Mutations in a minibinder designed against a Propioniciclava sigma factor

Target, a sigma-70 family RNA polymerase sigma factor from Propioniciclava (possibly a single domain of it): MHGQPPADASASLWDRAAEAHARWRAGDRLALDDLVRTLTPALWHTARSYGLSEDAAKDVLQNAWVRLVRDPGQVRDSQAVAGWLLTTTRRLAWASTRAREVPVEEVAPTAPDSSPTPEEAAIAGFEASRLWGAVNSLNARCQRLLRIVAFAERPDYAALSADTGMPVGSIGPTRRRCLDKLRLLLEGELA

Starting design, a 64-residue minibinder: MFSDNQRELINIIFLLAEFMGLEEFVIEAREFLEEAERTGEMTSAEIVEEVARRFFRAFRELLQ

Predicted starting complex, target first:
């Protein structure tokens, strides 16, 4: 049976991705297919959480994979491949939302696990829930920008500008303003 | 294994901590994350909460 499913869920998704990436970088041409199968569900959900149509999300994912293949040196450590692909997917999804005729800054991303419930806050995740509450209080532009920038291994504003459609000169100042707003929100909670 | 949102939150914590100049927190939290992932003794939710707790401790100390 050539299509035997892998050993169930006990191996982390990220570990399987890192292994496949390392094999691919070592010359195993078939390992890329394993990497794609391993990560596509997560990348798909991520792209769709930006409100993209199925066709737009498909285009985003295709572009993300092309970028990995075209410049393999972007991911030096195989343990970083999943994070890099998620970051790249978010950047491309952001750019796709801005290239479409959708309400400006009214695109409501639906991220999985984006909001902790009050139940989670009460039981084990109080500080994490507080942070999410502050992040979710930012305007939509700040939320998307911070999430995209937070996944960058090496923020390259020229590449980020090309991927997102934001002018390169505005990314740094906007990031700074968004981080400052987040800091002030958290300070207000501690006062 | 972290969910997408858990990874995002951890990364936002580091981004904000670096913005605020909390370098010791960043170093120690990264070491904690590597150890926690290696041992597998904590759930992902427990790990995220501990990073957040350490962040707020550093945050409060900076404000004083």
């Amino acid at each position: 049976m050539h299509g035997q499913p892998p050993a169930d869920a006990s191996a982390s998704l990220w570990d399987r991705a890192a292994e496949a990436h390392a094999r691919w970088r070592a010359g195993d041409r078939l390992a890329l297919d394993d990497l794609v199968r391993t990560l596509t569900p997560a990348l798909w959900h991520t792209a769709r959480s930006y409100g993209l149509s199925e066709d737009a999300a498909k285009d985003v994912l295709q572009n993300a994979w092309v970028r990995l293949v075209r410049d393999p040196g972007q991911v030096r450590d195989s343990q970083a491949v999943a994070g890099w692909l998620l970051t790249t997917t978010r950047r491309l999804a952001w750019a796709s939302t801005r290239a479409r005729e959708v309400p400006v800054e009214e695109v409501a991303p639906t991220a999985p696990d984006s909001s902790p419930t009050p139940e989670e806050a009460a039981i084990a995740g109080f500080e994490a829930s507080r942070l999410w509450g502050a992040v979710n209080s930012l305007n939509a532009r700040c939320q998307r920008l911070l999430r995209i920038v937070a996944f960058a291994e090496r923020p390259d504003y020229a590449a980020l500008s090309a991927d997102t459609g934001m002018p390169v000169g505005s990314i740094g100042p906007t990031r700074r303003r968004c981080l400052d707003k987040l800091r002030l929100l958290l300070e207000g909670e501690l006062a | 294994m972290f969910s997408d949102n858990q990874r995002e939150l951890i990364n936002i914590i580091f981004l904000l901590a670096e913005f605020m100049g909390l370098e010791e927190f960043v170093i120690e939290a990264r070491e904690f994350l590597e150890e926690a992932e290696r041992t597998g003794e904590m759930t992902s939710a427990e790990i995220v909460e501990e990073v957040a707790r350490r962040f707020f401790r550093a945050f409060r100390e900076l404000l004083q």

The site is a mostly helical surface of the target, where Leu131, Trp132, Val135, Phe151, Leu179, Leu186 and Leu190 lie among charged residues such as Glu127, Arg130, Arg147, Asp180 and Arg183. The binder meets it mainly with helices 1 and 3. All structures and binding effects described here are computed predictions, not laboratory measurements. Each step mutates the best design so far and is compared with it. Residues numbered above 64 always belong to the target.

Step 1, L63M, leaves the score about level. Near the end of binder helix 3, Leu63 rests against target Glu187. Methionine keeps that contact and reaches Leu190, while binder Phe55 picks up Leu186. The added contacts bring no clear predicted benefit, and leucine stays.

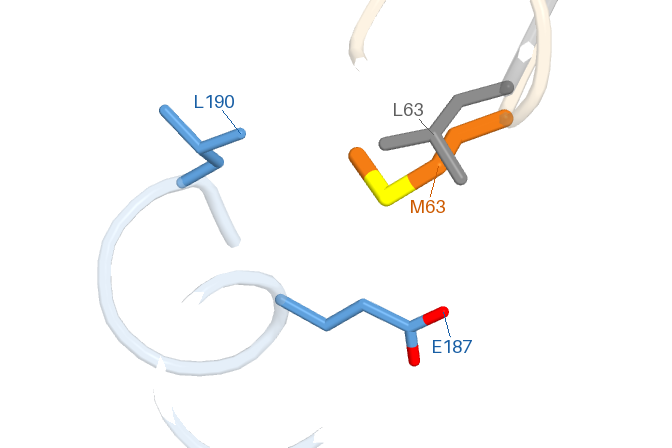
L63M beside target Glu187 and Leu190, with the old side chain gray, the new one orange and target residues blue, as in all close-ups. Each close-up shows one of several predicted models, with close polar atoms joined by dashes; the text follows the consensus of the predictions, so the two can differ.

Step 2, L9D, is far inferior by the score. Leu9, in binder helix 1, lies against target Ala128, Leu131 and Trp132. With aspartate, the binder can no longer be placed reliably on the target. A likely reason is that a short, charged side chain would be stripped of water in this nonpolar patch with nothing to pair with. The mutation is discarded.

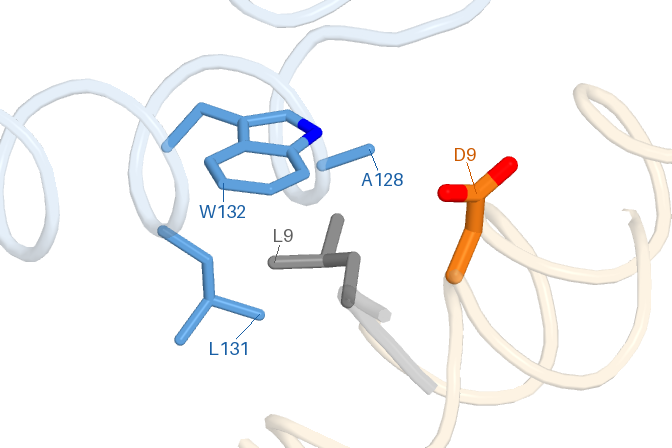
L9D, overlaid on the earlier design's pose, with target Ala128, Leu131 and Trp132.

Step 3, N5D, is expected neither to help nor to hurt. Asn5, early in binder helix 1, only grazes target Asp113, Ser114 and Trp132, and aspartate grazes just Trp132. Binder Arg7 loses its contact with Phe151, and Glu8 its packing against Arg147. So loosely engaged a position apparently tolerates a charge, but the starting design remains the reference.

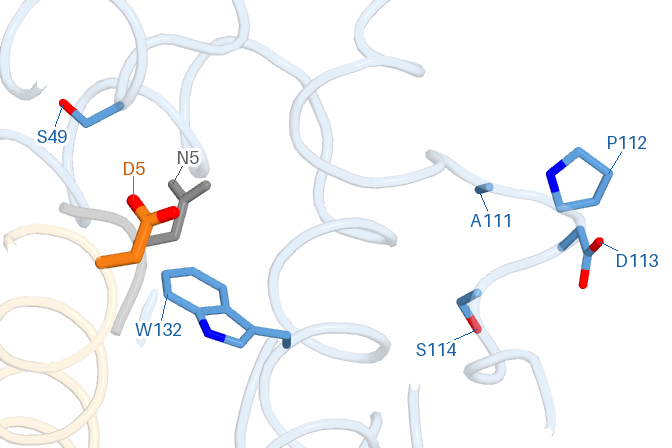
N5D near target Asp113, Ser114 and Trp132.

Step 4, E8I, is superior by the score. Glu8 in binder helix 1 forms salt bridges with target Arg90 and Arg147 and also lies against Phe151. Isoleucine gives up both bridges and the Arg90 contact, but still packs against Arg147 and Phe151. An aromatic ring and the hydrocarbon stem of an arginine plausibly suit a nonpolar neighbor, whereas salt bridges often barely repay the cost of removing water from their charges. The E8I variant becomes the best design so far.

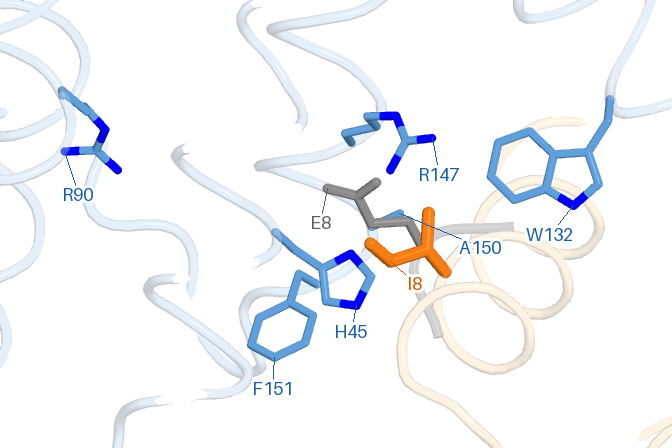
E8I with target Arg90, Arg147 and Phe151.

Step 5, N11F, is expected to hurt binding. In the E8I design, Asn11 of helix 1 touches target Ala150 and hydrogen-bonds to its backbone. Phenylalanine touches Ala150 and Glu153 but cannot make that bond. Binder Asn5 gains a hydrogen bond to the Ser114 backbone, which evidently does not compensate. A small polar side chain seems the better fit here, and Asn11 is retained.

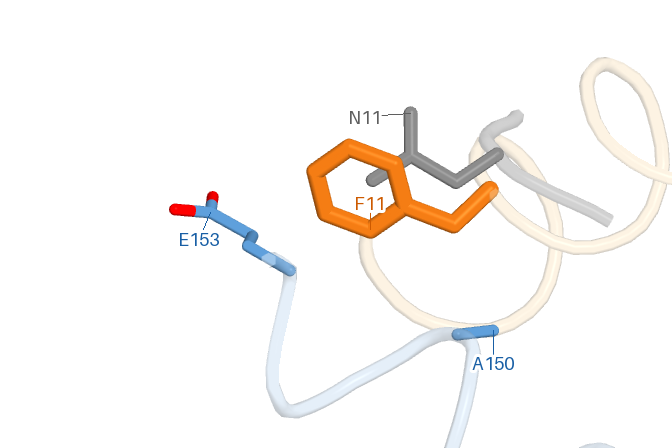
N11F beside target Ala150 and Glu153.

Step 6, S3R+L9V+F55M+F59I, is inferior by the score. In the binder's opening loop, Arg3 loses the hydrogen bond that serine makes to target Glu120. The shorter Val9 keeps Trp132 but no longer reaches Ala128 or Leu131. In helix 3, Met55 settles against Leu131, where phenylalanine only brushes Leu186, and Ile59 keeps Leu190 while losing Arg183, Leu186 and Glu187. Thinner packing may explain the decline, but no single mutation can be blamed, and none is adopted.

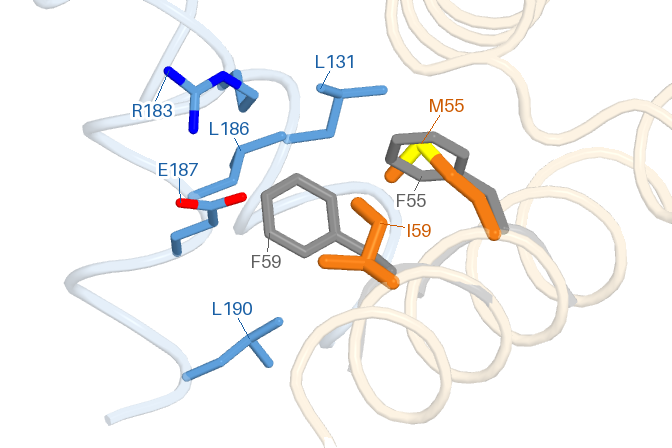
F59I and F55M with target Leu131, Arg183, Leu186, Glu187 and Leu190.

Step 7, L9F+L16V+F19I+V48W, is expected to hurt greatly. Beforehand, binder Leu9 fills the patch by Trp132, Leu16 lies against Leu179, Leu182 and Arg183, Phe19 covers Arg176, Leu179 and Asp180, and Val48 in helix 3 skims Ala128. The variant has no dependable docked position, so its contacts cannot be read. Crowding near Ala128 by two larger rings, or lost packing near Leu179, could be responsible. The set is dropped.

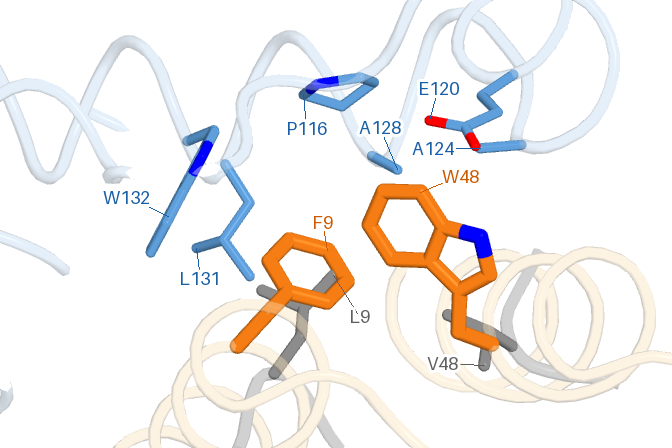
L9F and V48W near target Ala128, Leu131 and Trp132.

Step 8, F19H, makes no real difference to the score. Like phenylalanine, histidine at this helix 1 position lies against target Arg176 and Leu179, and it replaces packing on Asp180 with a hydrogen bond. This partly charged surface appears to accept a polar ring as readily as a nonpolar one. Phe19 stays in the best design so far.

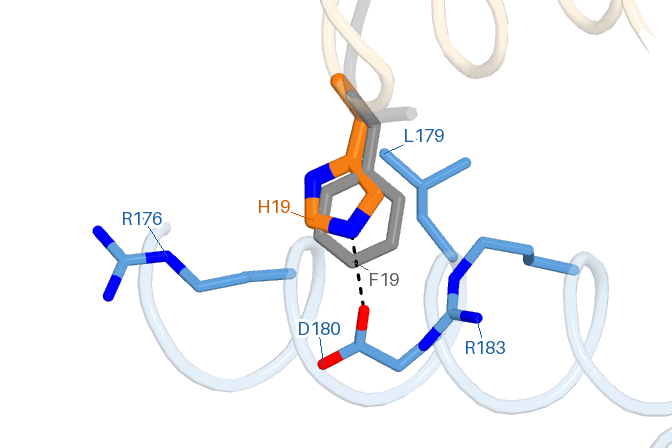
F19H with target Arg176, Leu179, Asp180 and Arg183.

Step 9, R7K+L15F+R60K+L63T, comes out about even. In binder helix 1, Lys7 gives up arginine's faint contact with Phe151, while Phe15 keeps leucine's partners, Val149, Ala150 and Leu179, and adds Arg175. Binder Ile8 also gains Ala150. In helix 3, Lys60 still touches Leu190 but loses both a salt bridge to Glu127 and an unfavorable approach to Arg130, and Thr63 still touches Glu187. Gains and losses may cancel, or each may be small. The set is not carried forward.

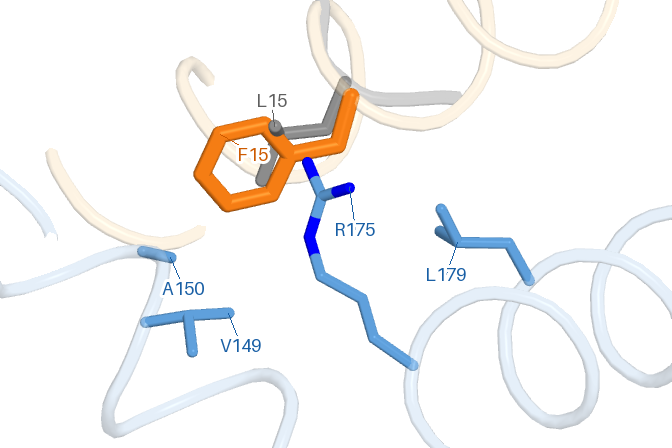
L15F with target Val149, Ala150, Arg175 and Leu179.

Step 10, F56L, is neutral by the score. Phe56 in binder helix 3 spans target Glu127, Arg130, Leu131, Leu186 and Leu190, whereas leucine reaches only Glu127 and Leu131. Binder Ala52 gains Ala128, and Leu9 loses Leu131. The broad reach of the ring thus seems dispensable, although the mutation is not taken up at this step.

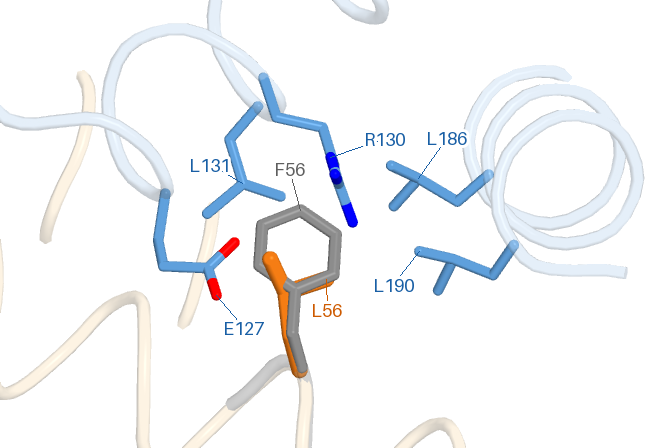
F56L with target Glu127, Arg130, Leu131, Leu186 and Leu190.

Step 11, I8K+L15I+F19H+V26S, is expected to hurt. Binder Lys8 keeps Arg147 and Phe151 and adds Trp132, but brings a positive charge close to Arg147. Ile15 loses Ala150, Leu16 loses Arg183, and His19 again bonds to Asp180. Position 26, in helix 2, has no lasting target contact with either side chain. Since F19H alone is neutral, repulsion at position 8 and poorer packing at position 15 are reasonable suspects, though neither is isolated. The variant is set aside.

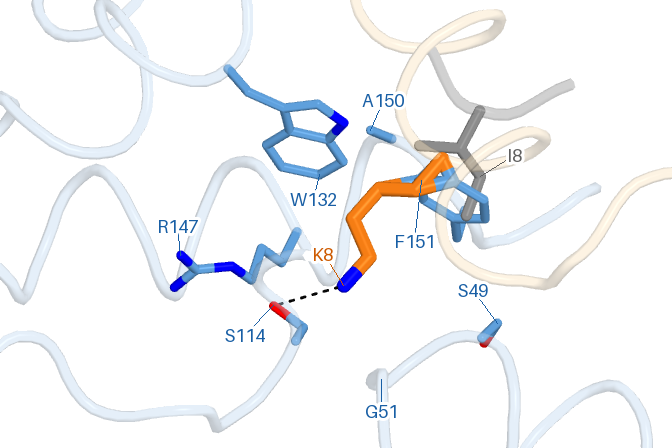
I8K near target Trp132, Arg147 and Phe151.

Step 12, F56W, leaves the predicted binding essentially unchanged. Tryptophan keeps all of phenylalanine's partners, adds target Glu189 and hydrogen-bonds to the Glu127 backbone. Binder Ala52 gains Ala128 and Phe55 gains Leu186, while Leu9 loses Leu131. Together with step 10, this suggests that position 56 accepts hydrophobic side chains of quite different sizes without rewarding bulk. Tryptophan is not adopted.

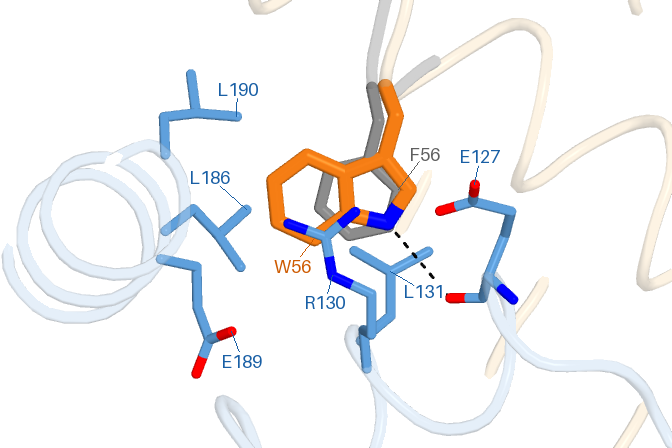
F56W with target Glu127, Arg130, Leu131, Leu186, Glu189 and Leu190.

Step 13, D4E+N11D+A45I+F56I, is inferior by the score. At the start of binder helix 1, Glu4 leaves aspartate's partner Phe151 for target Pro41 and Trp44. Asp11 still touches Ala150 but loses the backbone hydrogen bond, and Leu15 loses Ala150. In helix 3, Ile45 lacks alanine's slight contact with Ile123, and Ile56 keeps Glu127, Leu131 and Leu190 but not Arg130 or Leu186. The lost bond echoes step 5, since aspartate also lacks asparagine's side-chain donor, but the other mutations may contribute. None is kept.

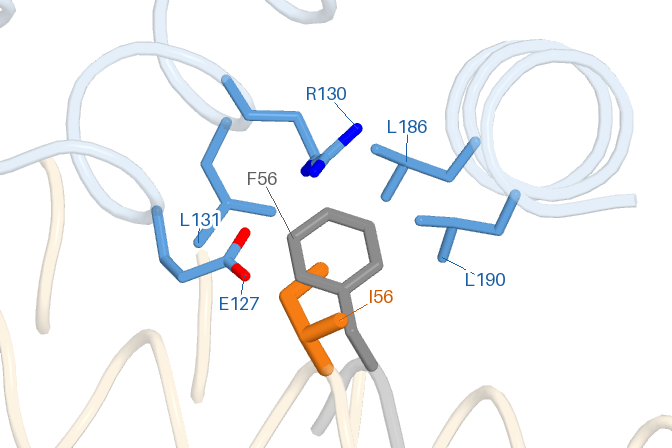
F56I with target Glu127, Arg130, Leu131, Leu186 and Leu190.

Step 14, N5L+L9H+A52I+F56L, is expected to hurt. Binder Leu5 loses the hydrogen bond to Glu120 that Asn5 makes in the E8I design, and His9 retains only Trp132. In helix 3, Ile52 touches Ala128 in place of Glu127, Leu56 keeps only Glu127, and Phe55 gains Leu186. Binder Glu49 loses its contact with Gly125 and its hydrogen bonds to the backbone of Phe126 and Glu127. F56L alone is tolerated, so the polar residue at position 9 or displacement of helix 3 by the larger Ile52 seems a likelier cause. The best design so far is unchanged.

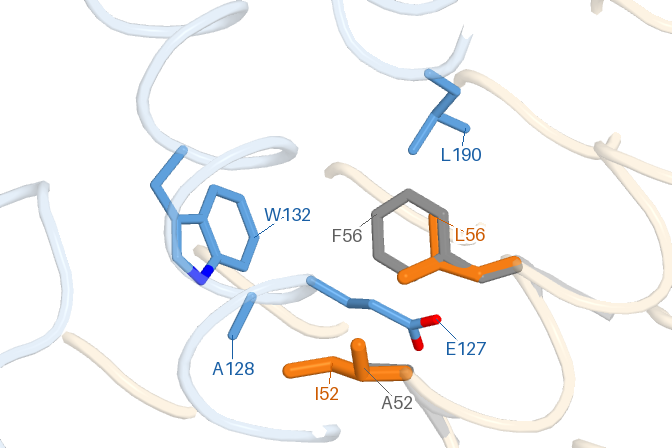
F56L and A52I, with the old binder overlaid on the new pose, near target Glu127, Ala128, Trp132 and Leu190.

Step 15, E49N, scores on a par with the best design so far. Glu49 in binder helix 3 touches target Gly125 and Glu127 and hydrogen-bonds to the backbone of Phe126, Glu127 and Ala128, where a target helix begins. Asparagine preserves all of this. Backbone NH groups at the start of a helix need an acceptor, and a neutral amide oxygen apparently serves as well as a carboxylate. Glutamate stays.

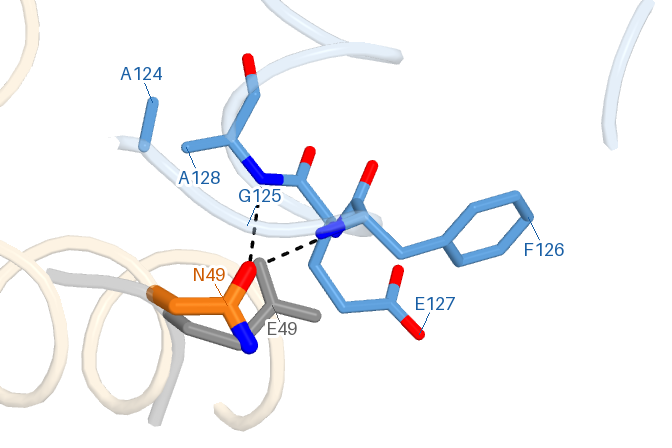
E49N with target Gly125, Phe126, Glu127 and Ala128.

Step 16, E49Q, has no appreciable effect on the score. Glutamine keeps the same packing and backbone bonds and adds a further hydrogen bond to target Glu127, while binder Ala52 gains Ala128. This supports the view that the position works through hydrogen bonding more than through charge. Glu49 is again retained.

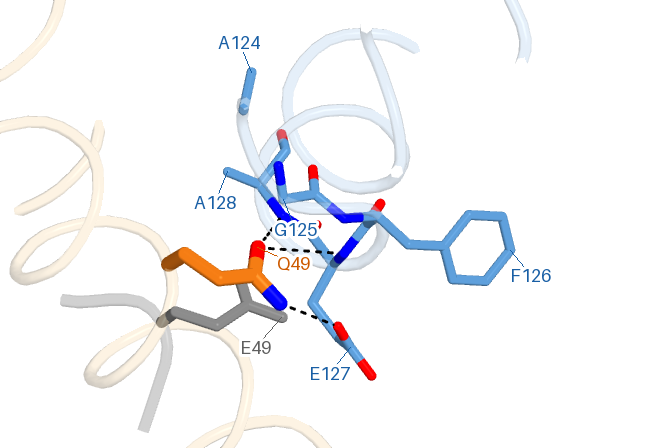
E49Q with target Gly125, Phe126, Glu127 and Ala128.

Step 17, L15M+F19H+F56L+F59I, is superior by the score. In binder helix 1, Met15 keeps Val149, Ala150 and Leu179 and extends to Arg175, and His19 hydrogen-bonds to Asp180. In helix 3, Leu56 keeps phenylalanine's partners except Leu186, while Ile59 holds Leu186 and Leu190 and releases Arg183 and Glu187. Binder Ala52 gains Ala128, and Leu9 loses Leu131. Replacing the bulky phenylalanines may let the two helices seat better together, but the contacts do not settle this. F19H and F56L are each neutral alone, and L15M and F59I are never tested alone, so the credit belongs to the combination, which is carried forward.

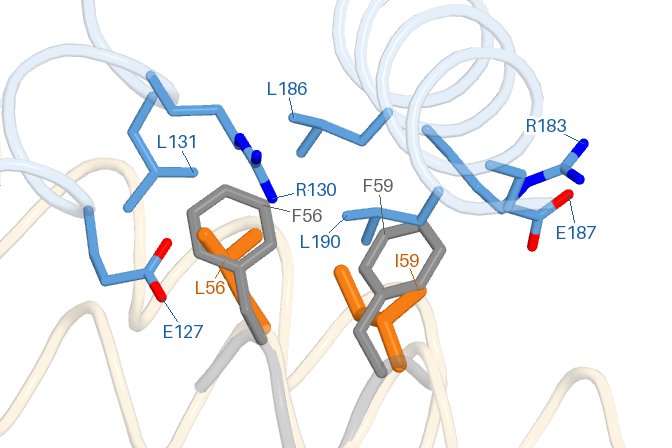
F56L and F59I with target Glu127, Arg130, Leu131, Arg183, Leu186, Glu187 and Leu190.

The best design overall is E8I+L15M+F19H+F56L+F59I. It is far superior to the starting design by the score, and its interface is predicted with confidence.

Final design: MFSDNQRILINIIFMLAEHMGLEEFVIEAREFLEEAERTGEMTSAEIVEEVARRFLRAIRELLQ

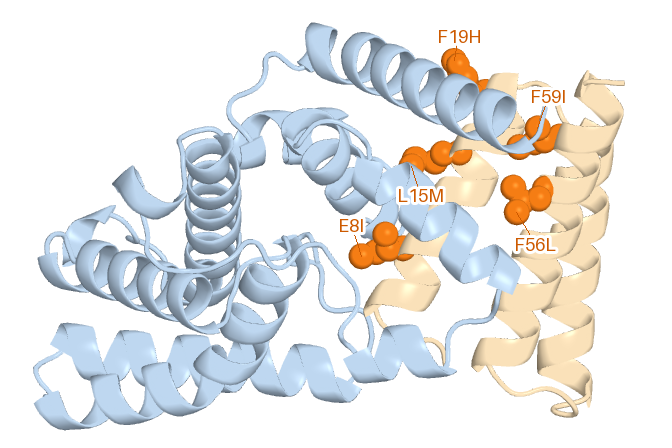
The whole final complex, with the target pale blue, the binder pale orange and the side chains that differ from the start as orange spheres.

The predictions favor a binder whose helix 1 presents a nonpolar face: isoleucine at position 8 against target Trp132, Arg147 and Phe151, leucine at 9 against Ala128 and Trp132, and a hydrophobic residue such as methionine at 15 against Val149, Ala150 and Leu179. Binder Ile12, Ile13 and Leu16 complete this face against Val135, Leu131 and Leu179, although none is varied alone. On helix 3, hydrophobic residues at 56 and 59 cover Leu131, Leu186 and Leu190, and they need not be aromatic. The favored polar partners are asparagine at 11 for the Ala150 backbone and an acceptor at 49 (glutamate, asparagine or glutamine) for the backbone of Phe126 to Ala128. Position 19 takes either phenylalanine or histidine beside Asp180.

The predictions argue most strongly against aspartate at position 9, and every variant that replaces Leu9 or Asn11 fares worse, though most carry other mutations too. They prefer isoleucine to glutamate at position 8 despite the lost salt bridges. With less certainty, they also discourage lysine there and added bulk at 48 or 52. Extra contacts alone, as at positions 56 and 63, are not expected to improve binding.